# Nanobody design against a Hydrogenobacter thermophilus nucleotidyltransferase family protein

Target, a nucleotidyltransferase family protein from Hydrogenobacter thermophilus: MNEIRKNKTVGFFILAAGRCERFGAPKFLFPYEGMPLLKRLLEKCLIVEPEHTYIITGAYHKEIASKVENGRLIYNPKYSEGMASSIRLVSEKATELELEAIVLILSDQPFVNDYMLRMLINRFNEGYDIVSFEKNGEPCPPSLFSRRYYKALAELKGDTGAKKIIKEAKRKEVIRGFDHLLEDFDNVWDYLRLTSEDPLKRS

Starting nanobody, numbered sequentially along the chain: QVQLQESGGGLVQAGGSLRLSCAVSGITVSKLFMYWYRQAPGKQRELVAIIGMNGETDYADSAKGRFTISRDNTKNTVYLQMDNLKPEDTAVYYCNALTFDGQYWGQGTQVTVSS

In silico complex, binder last:
């Protein structure tokens, strides 16, 4: 009988609380390859971490609940304060659940996959306290933070993300070479460019 | 069932104007992104104009200042007003809708601009 090695507990948190003002609609609910982007991303996360995967909701909570059935939704009533309020809520939930690390995932990166998410966990298991991707020389989500950083994450203010925390960390790993999978979209032009839904290719 | 029907294409002299219409049935245009693509023979399709759910508009550089996209919610119809037309505007123009269930396309309407 083989003993099961205890794995560190890691939670995945998809940040989907924003108003999507440049897009003008809940951009993460639009389809990619036959399903809502947010549902596709949730499924990638669940392959890697079926127990501790959550979606932080806000402006579009009801729409997300109706289109992304039975996901573990956490409503942020302070979503209008900016991204930092969602990250604070994640740090509070991670502390409550006694998670050893979290991964922050943006809802507007359609090409993030389970291989990339596994890379973050593997580097954390090797002893890094922060693991992040890099795009254009800058830290880019998805990013992993060990519980040593929950207080720093909880102290973020305004519409800032965790980029400064990543840049200043000493026990970090930065994963390069994935820029093509880290593309994001802010508007409908970007969405249409990034998807391949073209009826002129049908027939 | 969502259906898009374009009209208003045809032949026009350079410098002239045309107004394309896209009648939409099966869904309310005010809850959609509506847009026009065009494709000339042998060319890649080009996104021309977008009108968003809140009425925000945006245009390709080739269309700015000459084309105007608009929406009439009472007629459930989207328009593309094309002014100061040039021979390079010759293409099939497609009306399109982006919904949470996917994209819908019209059949296309031919616009031909003669010099």

All structures and binding changes described here were predicted by computer, and none was measured.

## CDR3 and the patch around target F30

The binder mutation L98D lowered predicted affinity relative to the starting design. L98, in CDR3, had rested against the target's F30 and Y191, and the aspartate mutant could not be placed reliably on the target. Burying a carboxylate against aromatic rings is costly, which probably explained the loss.

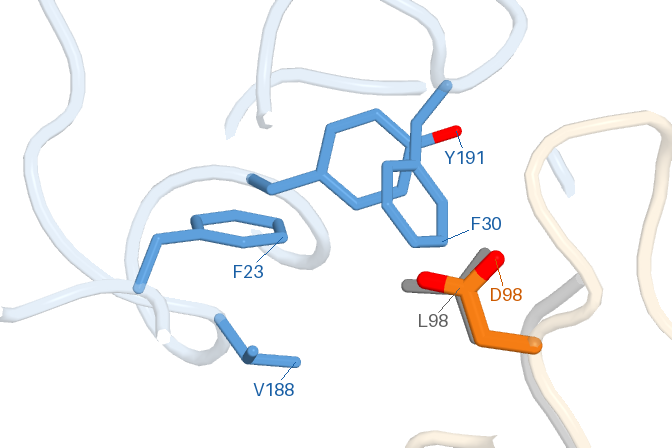
L98D laid onto the earlier design's pose, with the old side chain in gray, the new one in orange and target F23, F30, V188 and Y191 in blue. The close-ups each come from a single predicted structure, whose polar contacts are dashed; the text counts only contacts that most of the models share.

F100H and Q103H, both in CDR3, were together predicted to be deleterious. F100 had covered target P26, L29 and F30, while Q103 only grazed Y191, L192, T195 and E197. The mutant's binding mode was uncertain. A polar imidazole may have suited the nonpolar patch at position 100 poorly, but the pair did not separate the two histidines' effects.

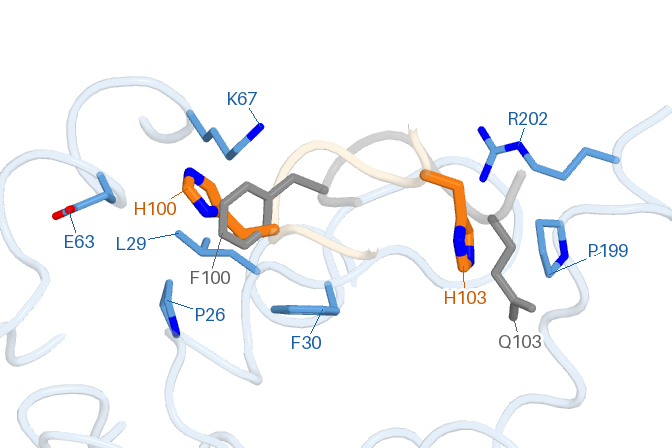
F100H and Q103H, with target P26, L29, F30, K67 and R202.

With F100L alone, predicted affinity rose, and this mutant became the current lead. The phenylalanine had contacted target P26, L29 and F30; the leucine lay against L29, F30 and K67. A smaller, more flexible side chain may have fitted this spot better than a flat ring while keeping it hydrophobic.

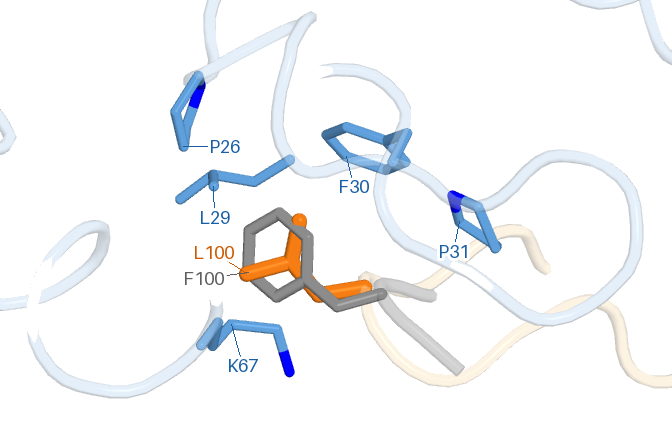
F100L, with target P26, L29, F30, P31 and K67.

Combining T28A, N54D and L100F made predicted affinity fall steeply and left no dependable model of the complex. In the current lead, T28 of CDR1 had no consistent contact, N54 of CDR2 brushed target E21 and G24, and L100 sat on target L29, F30 and K67. Restoring phenylalanine undid a favorable change, and an aspartate near E21 could have added repulsion, though neither contribution was isolated here.

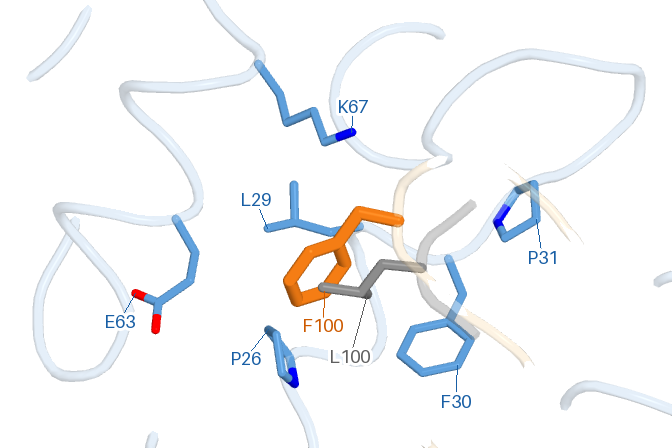
L100F, with target P26, L29, F30, P31 and K67.

## The CDR1 aromatics and the CDR3 rim

The triple mutant F33Y, D58S, L98F was predicted to be strongly deleterious. F33 of CDR1 had nestled among target F23, A25, F30 and V188, D58 of CDR2 lay against W189, and L98 met F30 and Y191. No trustworthy pose emerged to show what replaced these contacts. Enlarging two residues that shared target F30 may have crowded the site.

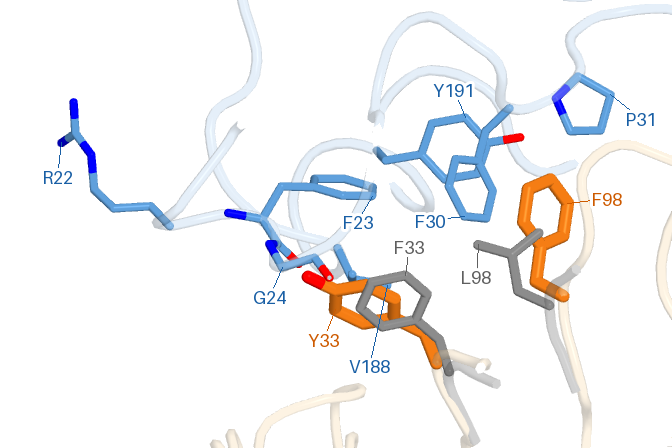
F33Y and L98F laid onto the earlier design's pose, with target F23, F30, V188 and Y191.

Y35V, Y59D and G102E together also brought a large fall in predicted affinity, with the nanobody's placement unresolved. Y35 of CDR1 had leaned on target L192, whereas Y59 of CDR2 and G102 of CDR3 only skimmed W189 and P31, respectively. Valine was perhaps too short to replace the ring, although the new acidic residues could also have mattered.

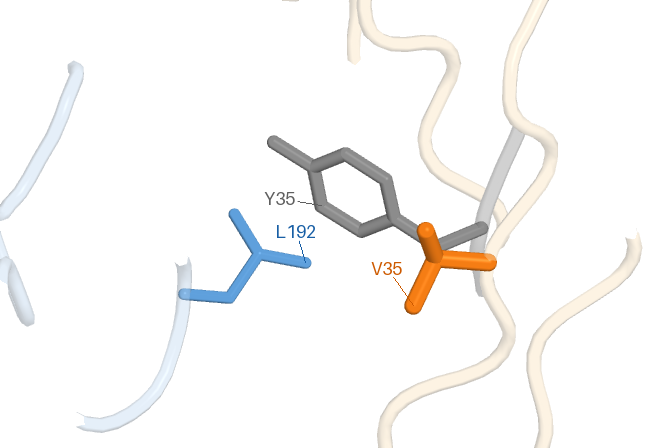
Y35V, with target L192.

Pairing T99N with Q103K in CDR3 was predicted to be beneficial, and both were carried into the current lead. N99, like the threonine, made only glancing contact with target F30 and P31. Q103 had been loosely near target L192 and R202, whereas K103 hydrogen-bonded to the backbone of T195. The long amine-tipped side chain was thus a plausible source of the gain, but it was never tested alone. Notably, the gain came despite the loss of a salt bridge between binder D101 and target K67.

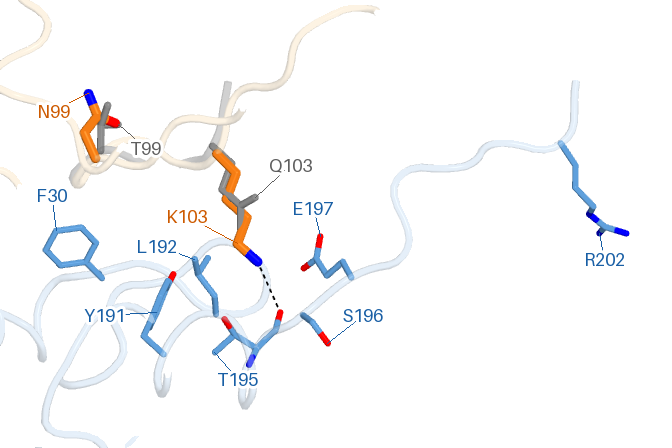
Q103K and T99N, with target F30, Y191, L192, T195 and E197.

Predicted affinity dropped sharply with F33M and Y59T. M33 still reached target F23, F30 and V188 but no longer A25, and position 59 stayed at the fringe of W189. Elsewhere, binder M53 settled on target A25, while D101 and K103 formed salt bridges with target K67 and E197. These additions did not compensate, suggesting that the rigid ring of F33 mattered more, though Y59T may have shared the blame.

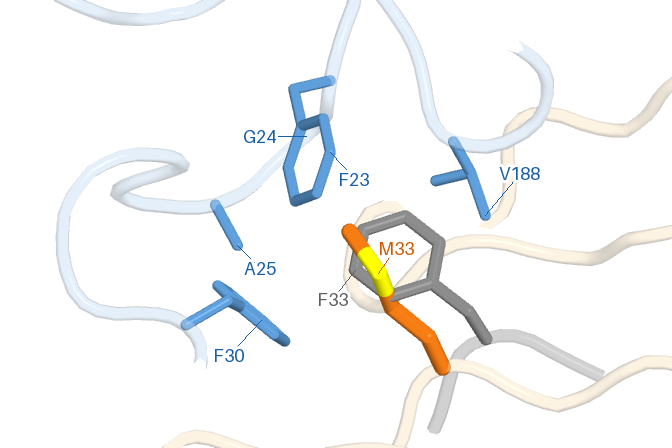
F33M, with target F23, G24, A25, F30 and V188.

On its own, Y35F was predicted to be deleterious. The phenylalanine kept the contact with target L192 and added V188, and binder M53 gained contact with A25, but K103 lost its hydrogen bond to the target's T195 backbone. The tyrosine hydroxyl had shown no hydrogen bond to the target, so the local contacts did not explain its value; it may have helped position the neighboring CDR3.

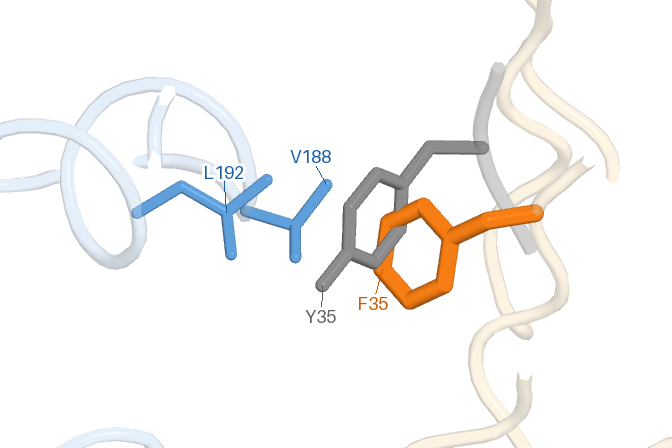
Y35F, with target V188 and L192.

## Loop contacts near target Y191, A25 and K67

For the CDR3 double mutant L98A, L100I, predicted affinity fell. Isoleucine touched the same target residues as leucine did in this comparison, P26, L29, F30 and K67, while A98 kept F30 but lost Y191. Binder K103 now lay against Y191, framework R45 hydrogen-bonded to the target's E197 backbone, and D101 paired with K67. A gap left by alanine was a likely cause, although isoleucine's different branching could not be excluded.

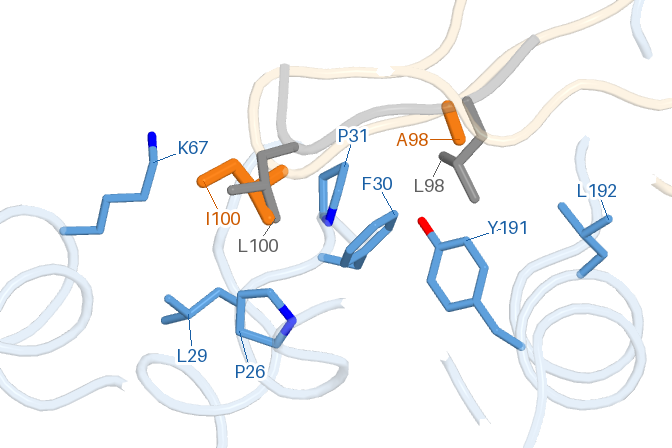
L100I and L98A, with target P26, L29, F30, K67 and Y191.

M53Y in CDR2 was predicted to be neutral, so the current lead kept methionine. M53 had only brushed target G24 and A25; tyrosine made firmer contact with A25, and binder K103 gained a hydrogen bond to T195. This edge of the site apparently had room for a ring but offered little in return.

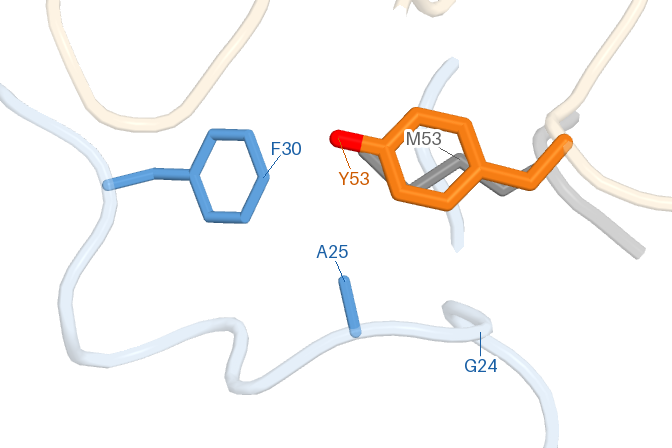
M53Y, with target G24, A25 and F30.

L32A in CDR1 and D101E in CDR3 left predicted affinity essentially unchanged and were not retained. Position 32 had no consistent target contact with either side chain. The longer glutamate turned a marginal approach to target K67 into a salt bridge, and binder M53, Y94 and K103 picked up contacts with target A25, L200 and T195, respectively. An exposed ion pair competes with water, which may be why this one brought no net benefit.

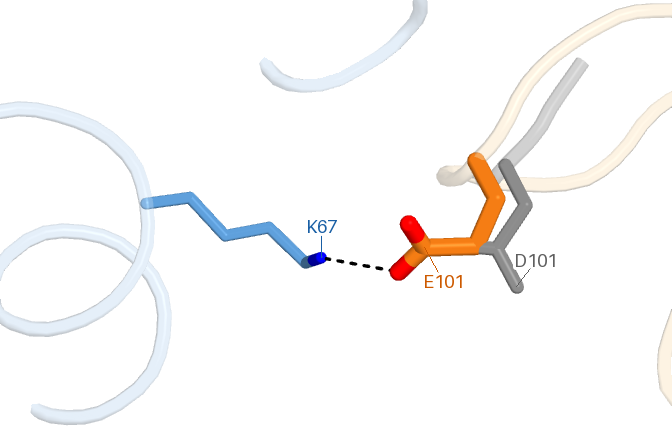
D101E, with target K67.

Y35F, N54S and G102K in combination were predicted to be highly deleterious. F35 again met target V188 and L192, S54 only grazed G24, and K102 lacked even glycine's slight contact with P31. Binder M53 gained contact with A25, D58 a hydrogen bond to W189 and D101 a salt bridge to K67, but framework L47 and A60 came away from target L192 and W189. The fall exceeded that of Y35F alone, so the other mutations probably added to it, perhaps because CDR3 needed glycine's flexibility.

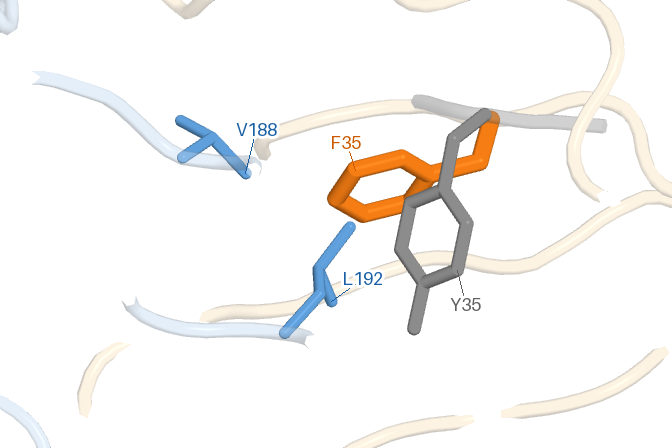
Y35F, with target V188 and L192.

## CDR1 and CDR2 around target V188 and W189

With T28P, V29L and I50L, predicted affinity rose, and the current lead took on all three. Binder positions 28 and 29, in CDR1, had no regular contact with the target before or after. In CDR2, L50 lay against target V188 and W189 just as isoleucine had, and K103 gained a further hydrogen bond to T195. The contacts explained little. Proline may have stiffened CDR1, or leucine may have fitted the helix better, but no single mutation could be credited.

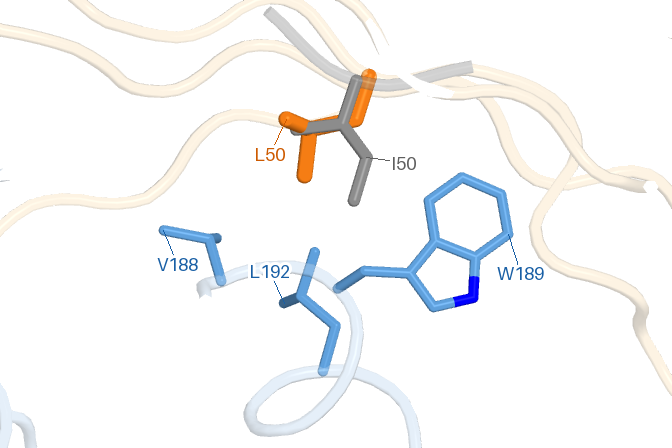
I50L, with target V188, W189 and L192.

The mutations F33Y, D58I and Y59Q sent predicted affinity far below that of the current lead. Y33 hydrogen-bonded to the backbone of target F23 and kept F30 and V188, but lost the close nonpolar contact with F23 and A25. I58 lay on target W189 as aspartate had, and Q59 remained peripheral. The hydroxyl may have displaced the ring from its pocket, though the CDR2 changes could also have contributed.

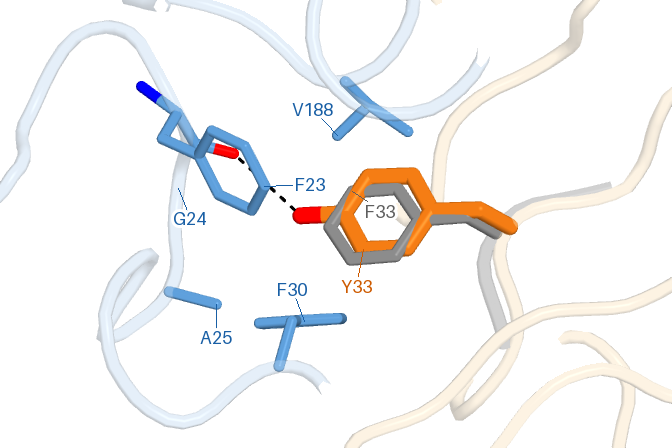
F33Y, with target F23, G24, A25, F30 and V188.

## The interface as a whole

The best design carried T28P, V29L, I50L, T99N, F100L and Q103K. Its predicted affinity was far above that of the starting nanobody, and its interface was modelled with moderate confidence.

Its sequence: QVQLQESGGGLVQAGGSLRLSCAVSGIPLSKLFMYWYRQAPGKQRELVALIGMNGETDYADSAKGRFTISRDNTKNTVYLQMDNLKPEDTAVYYCNALNLDGKYWGQGTQVTVSS

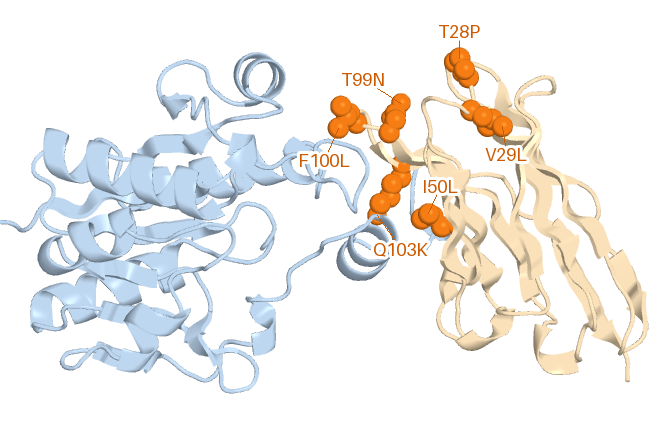
The whole final complex, with the target in pale blue, the binder in pale orange and side chains that differ from the start as orange spheres.

The predictions favored a mainly hydrophobic binder surface over two adjoining parts of the target. Around target F30, they preferred phenylalanine at binder position 33, leucine at 98 reaching across to Y191, and leucine over phenylalanine at 100. Every mutant that replaced F33 fared much worse, though each carried other mutations too. Along the target helix bearing V188, W189 and L192, the favored design used Y35, L47, L50, D58 and A60, with tyrosine preferred to phenylalanine at 35. At the rim, it placed K103 against target Y191 and within hydrogen-bonding reach of T195, with framework R45 and W105 resting on target D198 and R202.

The predictions argued against charge at binder position 98 and, less directly, against shrinking or enlarging that residue, putting a polar ring at 100, or replacing G102 with a charged side chain. Extra bulk at 53 and a salt bridge to target K67 brought no evident gain. Overall, the models favored keeping the nonpolar core closely fitted over adding polar contacts at its expense.